# Substitutions in a minibinder against a Saprochaete ingens cell wall protein

The target was the hyphally-regulated cell wall protein N-terminal domain-containing protein from Saprochaete ingens, possibly just one domain of it.

Target sequence: MKFFALASAFFALAQAEIQPSKSVQLSFTSTHERFVNRPLSSGSPANAIGFYPDSSTLFVGYQLPDGRIRVGGVDTWLTINSAKQLAVVSAQTTGPANFDVTSEGNLVFNGSDTFSILNESGNWIVYTSDATFPATAYIGPSVKIAVHYY

Starting binder: DEEEYFKEGVHNMYVLMKIVLKTYPGDDKRARRVFKKQLKIIEKRFKKSKYKKEIKKAKKKVWKEFEKALNQ

A model of the two together, with the target as the first chain:
Amino acid sequence: MKFFALASAFFALAQAEIQPSKSVQLSFTSTHERFVNRPLSSGSPANAIGFYPDSSTLFVGYQLPDGRIRVGGVDTWLTINSAKQLAVVSAQTTGPANFDVTSEGNLVFNGSDTFSILNESGNWIVYTSDATFPATAYIGPSVKIAVHYY
Amino acid sequence: DEEEYFKEGVHNMYVLMKIVLKTYPGDDKRARRVFKKQLKIIEKRFKKSKYKKEIKKAKKKVWKEFEKALNQ
Repeated sequence: MKFFALASAFFALAQAEIQPSKSVQLSFTSTHERFVNRPLSSGSPANAIGFYPDSSTLFVGYQLPDGRIRVGGVDTWLTINSAKQLAVVSAQTTGPANFDVTSEGNLVFNGSDTFSILNESGNWIVYTSDATFPATAYIGPSVKIAVHYY
Repeated sequence: DEEEYFKEGVHNMYVLMKIVLKTYPGDDKRARRVFKKQLKIIEKRFKKSKYKKEIKKAKKKVWKEFEKALNQ
């Protein structure tokens, strides 16, 4: 039965949650057709979170009870970096960031469920609402980030 | 703990399968391209792990399940 148990373990791991966390996927919610329901990705080399129209990667995380969100299988975390971007970073590089989710299912950081987005070389990078930008920045509409549990 | 990260990696593969199938309905070519790359990214996280062989086996199994779902 050990072989059967090992095969069942892969399926059971996908369903039974060996971790106390929930799998999450992120997407924009917006009134703007370009951004509504667009799934978020991390950039290459898997740093800033945003809408990358040509990306062949998607962000998936694991939300812990304390509000931290880890990238599965590695010691990397969703956080806000020094540039005020939503980003995936090593735990060794950045202290913890705690996220909440509104009753409507939207991501909250530091009491705000609203994020800024900036076009950077054709990709829409997510910043906290308190970020400031130069006058030459290509700023998109304010967005919310829907949290989808799997 | 490396075992917990391995389990999370396998779980992540199955979650990504569901997400990709939902994100690109009727666009099998893009779904295949995106999921194949995502599986390689997950596998690469384990290149120095004692679970390197196991994650590769999991990737192959998940890919077969994904192909089956696309052909339905």

All structures and effects on binding described here were computed, not measured.

## Q38Y+I41R

This variant was predicted to bind far less tightly than the starting design. On the binder's second helix, Q38 had rested against target T57 and L58 and hydrogen-bonded to the L58 backbone, while I41 touched T57. The variant could not be placed reliably on the target. The larger side chains may have crowded this loop, but neither was tested alone.

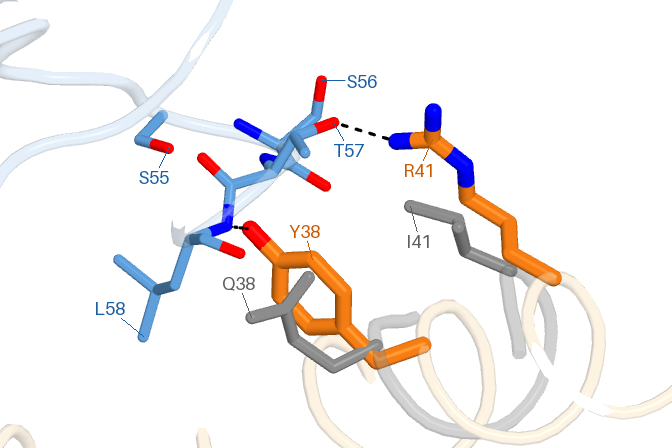
Q38Y+I41R beside target S55 to L58, with old side chains in gray, new ones in orange and target residues in blue. These views use one predicted model apiece and draw its polar contacts as dashes; the description keeps to bonds found in a majority of the models.

## F46W

Adding F46W tightened predicted binding. Both rings at this second-helix position lay against target G73, and binder R45 lost its hydrogen bond to the target G72 backbone. Glycine leaves the backbone exposed, so the broader indole may have covered it better. F46W was carried forward.

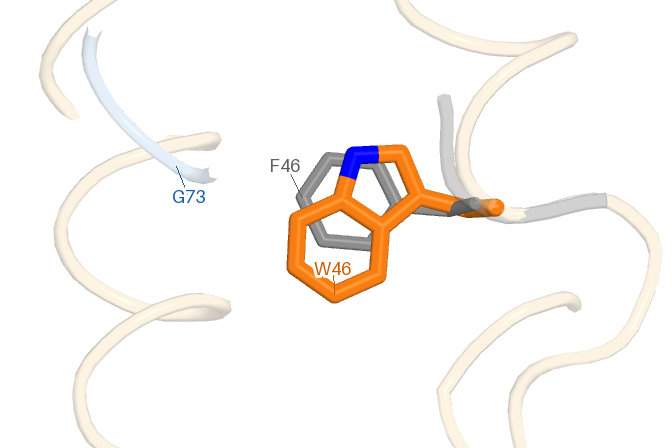
F46W next to target G73.

## E8L+Y24L

Swapping in E8L+Y24L left a weaker binder in the prediction. E8, on the first helix, had formed a salt bridge with target R70 and a hydrogen bond to the G73 backbone. Leucine could make neither, and lay against target I18 and Y62 as the binder shifted. Binder loop residue 24 went from grazing target S55 and L58 to making no lasting contact. Losing E8's polar bonds was a plausible cause, though the pair left that open.

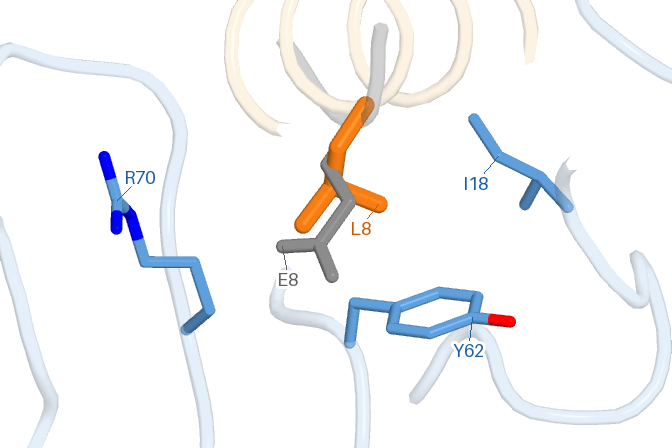
E8L with target I18, Y62 and R70, the old binder overlaid on the new pose.

## E8M+V15M

For E8M+V15M, the computed call was binding far weaker than the running best, with no dependable bound arrangement. Methionine removed the charge that paired with target R70. It also put a longer chain where first-helix V15 had fitted against target S23, V60 and Y150. Either change could have been responsible.

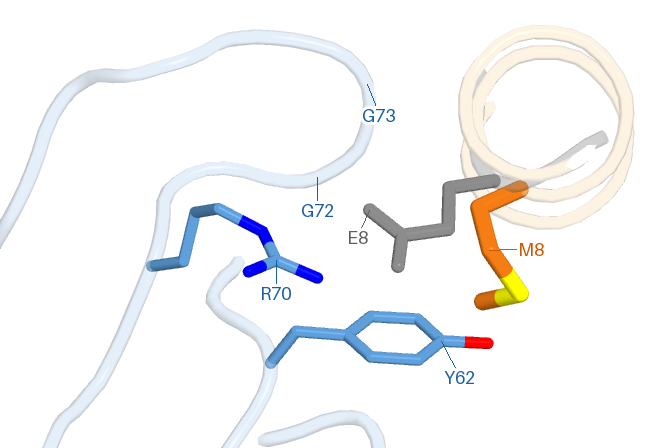
E8M near target Y62, R70, G72 and G73, the variant overlaid on the earlier design's pose.

## R33E

The R33E variant roughly kept its predicted affinity. Neither side chain at this second-helix position engaged the target consistently, which probably explained why reversing the charge mattered so little. R33 stayed.

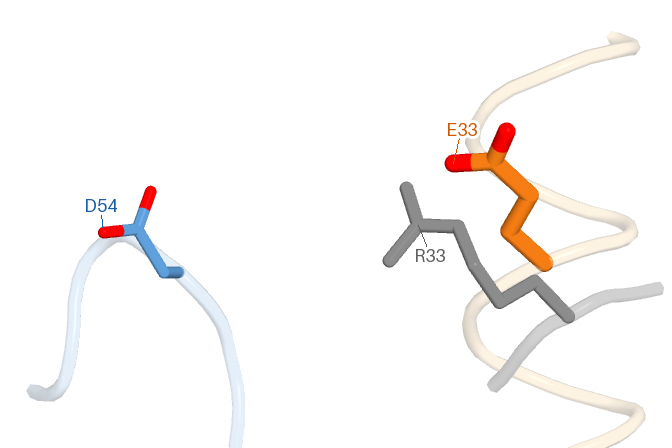
R33E and target D54.

## Y5H

With Y5H set against the running best, the predicted advantage went to the running best. Y5, early in the first helix, had covered target R70, G73, V74 and D75. The smaller histidine held no contact, suggesting that it lacked the reach. Hydrogen bonds from binder E8 and R30 to the target backbone also disappeared.

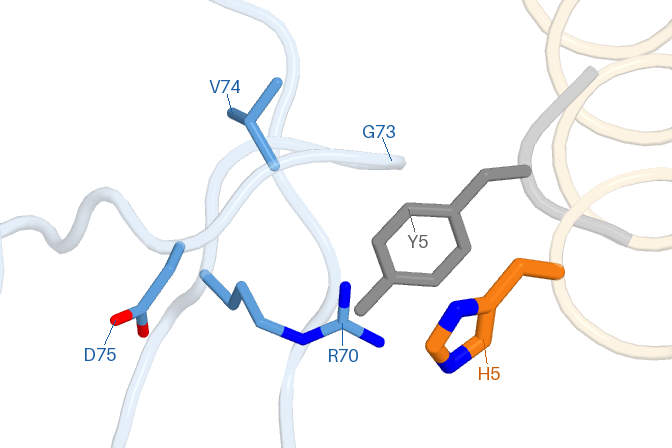
Y5H beside target R70, G73, V74 and D75.

## K18I+I19V

This variant was predicted to bind far more tightly than the running best. On the first helix, K18 had touched only target Y150, whereas isoleucine also reached A9, F10 and L13 on a target helix. Binder V19 kept its predecessor's contacts with target Q25 and Y150.

The binder settled into a new position, with its Y14 meeting target L13, its L16 meeting V60 and its K22 hydrogen-bonding to Y150. Replacing a charge with a hydrocarbon beside a greasy helix made chemical sense, but the substitutions were not separated. Both were carried forward.

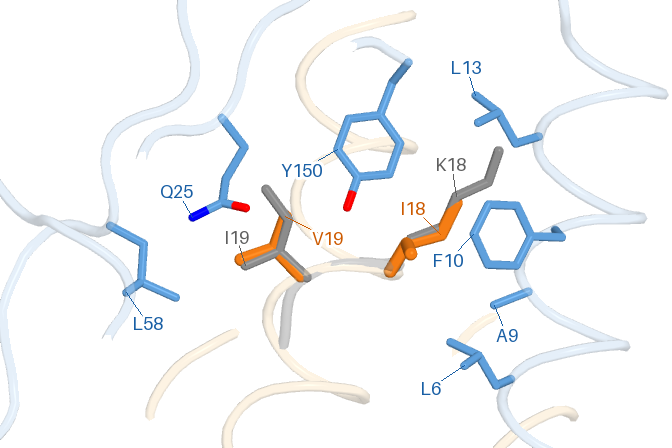
K18I+I19V with target A9, F10, L13, Q25 and Y150, the old binder overlaid on the new pose.

## R30Y

Adding R30Y weakened predicted binding. R30, on the second helix, had donated a hydrogen bond to the backbone of target P53. Tyrosine only brushed P53 and D54, so the flexible arginine seemed better suited to reaching that carbonyl.

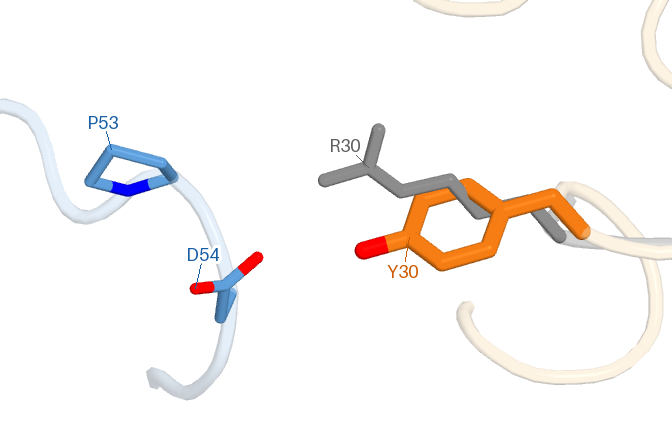
R30Y near target P53 and D54.

## V34Q

Swapping in V34Q left an about equally good binder in the model. Second-helix V34 had only skimmed target L58, while glutamine hydrogen-bonded to S55. Binder K37 and Q38 gained bonds to the same loop's backbone, but binder V19 lost target Y150 and Q38 lost T57. These changes may have cancelled out, and V34 stayed.

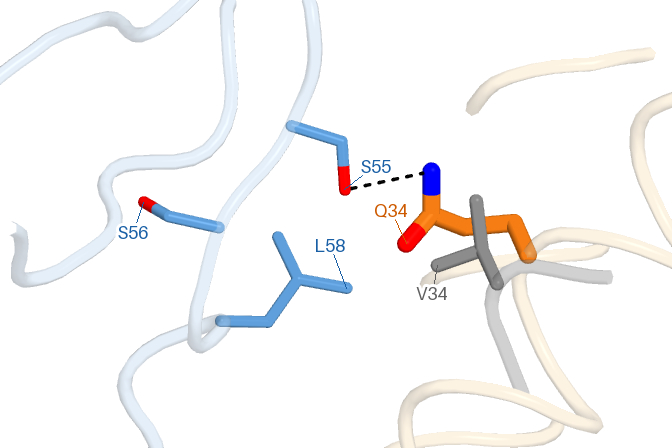
V34Q alongside target S55, S56 and L58.

## V19N

The computed call for V19N was a large weakening. Binder V19 had nestled against target Q25 and Y150. Asparagine still touched Q25 and hydrogen-bonded to Y150, but binder T23 lost target P39, and Q38 traded its hold on T57 and L58 for a bond to the S56 backbone. The site apparently valued nonpolar contact above an extra hydrogen bond.

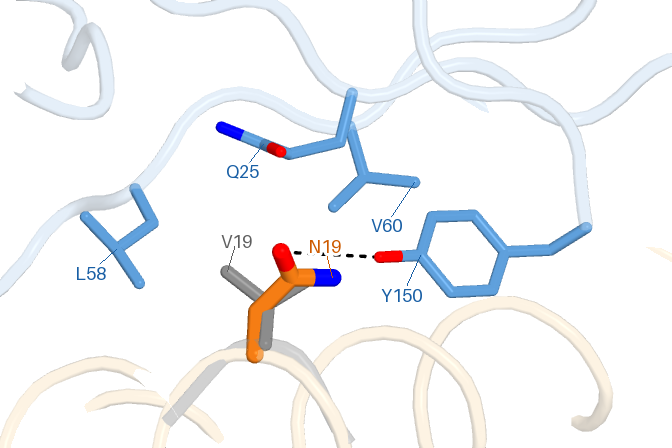
V19N among target Q25, L58, V60 and Y150.

## E8Q+A69L

The E8Q+A69L variant lost predicted affinity. Glutamine preserved E8's contacts with target Y62, G72 and G73, but reduced the R70 salt bridge to a neutral hydrogen bond. On the binder's third helix, residue 69 moved from target A5 to S8 and A9. The missing charge was a reasonable suspect, although A69L could have contributed.

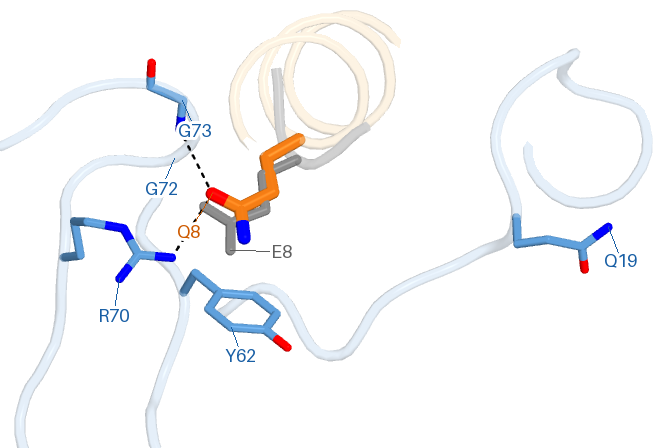
E8Q with target Q19, Y62, R70, G72 and G73.

## E8L

Between E8L alone and the running best, the prediction favored the running best. Leucine kept contact with target Y62 but gave up G72, the R70 salt bridge and the G73 backbone bond. New contacts from binder N12, R45 and W46 evidently did not compensate. This single substitution supported the idea that glutamate's polar interactions mattered.

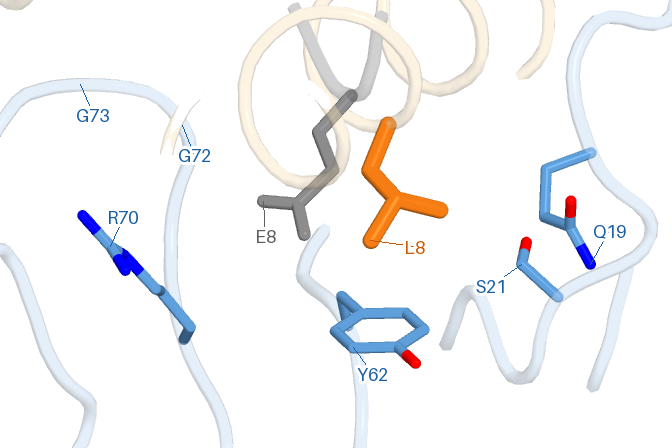
E8L surrounded by target Q19, S21, Y62, R70, G72 and G73.

## Y5R

The Y5R variant was predicted to bind more tightly than the running best. Like tyrosine, arginine lay against target R70 and G73. It let go of V74 but added a hydrogen bond to the G73 backbone. Binder W46 gained a bond to the target G72 backbone and contact with V74, and binder Y24 bonded to the S55 backbone.

These gains apparently outweighed placing a positive charge near target R70. Together with Y5H, the result suggested that this position needed reach. Y5R was carried forward.

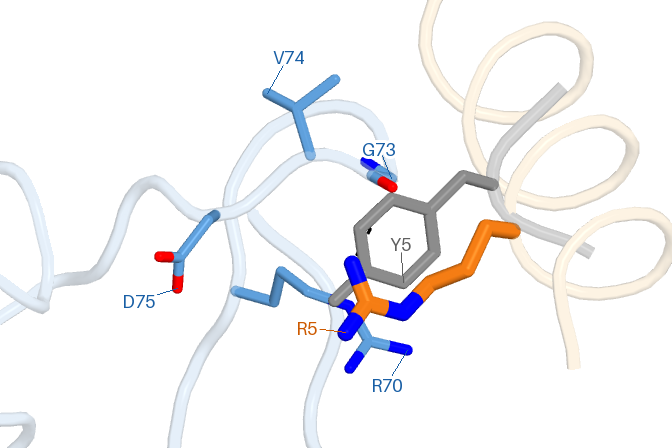
Y5R beside target R70, G73, V74 and D75.

## L16I+K37F

Adding L16I+K37F made modelled binding weaker. First-helix residue 16 touched target V60 either way. On the second helix, phenylalanine could not reproduce K37's hydrogen bond to target S56 and hardly met that residue. Binder N12 and Y24 also lost bonds to the target backbone. The polar loop may have preferred lysine, but the cost could not be assigned to either substitution.

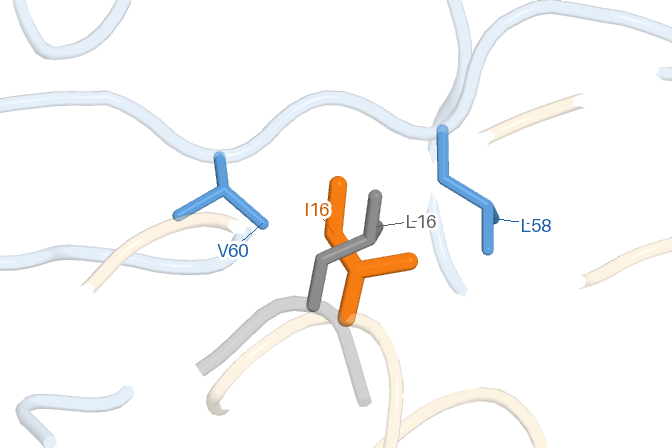
L16I next to target L58 and V60.

## I41S

Swapping in I41S left predicted binding about the same. By this stage, second-helix I41 only grazed target T57, so there seemed little to lose when serine fell out of contact. I41 stayed.

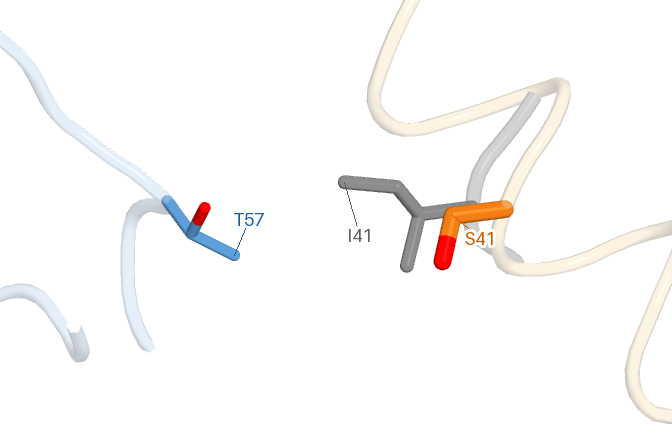
I41S and target T57.

## N12L

For N12L, the computed call was much weaker binding. First-helix N12 had hydrogen-bonded to the target V60 backbone and touched G72. Leucine contacted both, and a backbone hydrogen bond to target Y62 appeared, but the V60 bond was gone. Binder W46 also lost its hold on target G72 and V74. Leucine probably covered a backbone polar group that it could not satisfy.

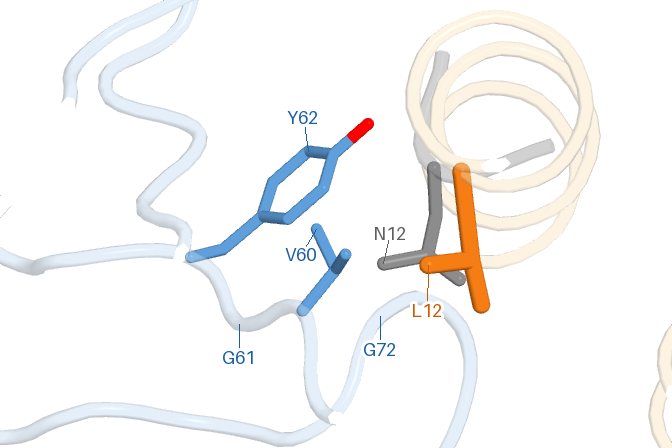
N12L among target V60, G61, Y62 and G72.

## What the predictions favored

The best design combined Y5R+K18I+I19V+F46W. It had a confidently modelled interface and was predicted to bind far better than the start.

Final binder: DEEERFKEGVHNMYVLMIVVLKTYPGDDKRARRVFKKQLKIIEKRWKKSKYKKEIKKAKKKVWKEFEKALNQ

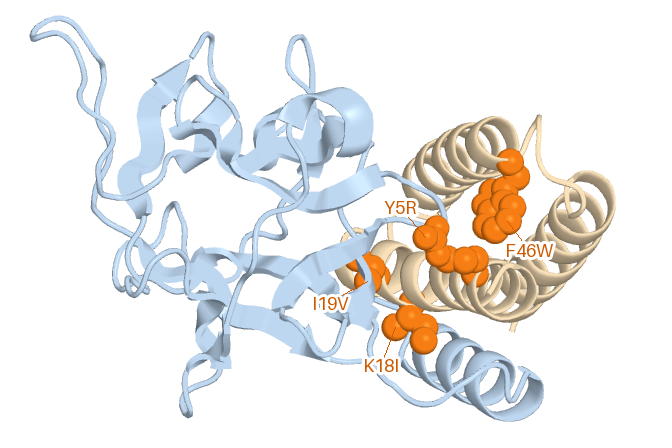
The final complex, with the target in pale blue, the binder in pale orange and side chains that differ from the start as orange spheres.

Around target R70 to V74, the predictions favored glutamate at binder position 8 for the salt bridge, a long hydrogen-bond donor at 5 and tryptophan at 46. Exposed target backbone suited polar partners, notably binder N12 at V60 and R30 at P53. Binder K37 and Q38 bonded to the target's S56 to L58 loop, though they were only changed in pairs.

Nonpolar side chains were favored elsewhere. Binder I18 against target A9, F10 and L13, together with V19 against Q25 and Y150, gave the large predicted gain. Binder positions 33, 34 and 41 tolerated the single substitutions tried, without benefit.

The predictions argued against removing the charge at binder position 8, or placing histidine at 5, leucine at 12, asparagine at 19 or tyrosine at 30. They also strongly disfavored the larger side chains tried together at 38 and 41, and paired methionines at 8 and 15.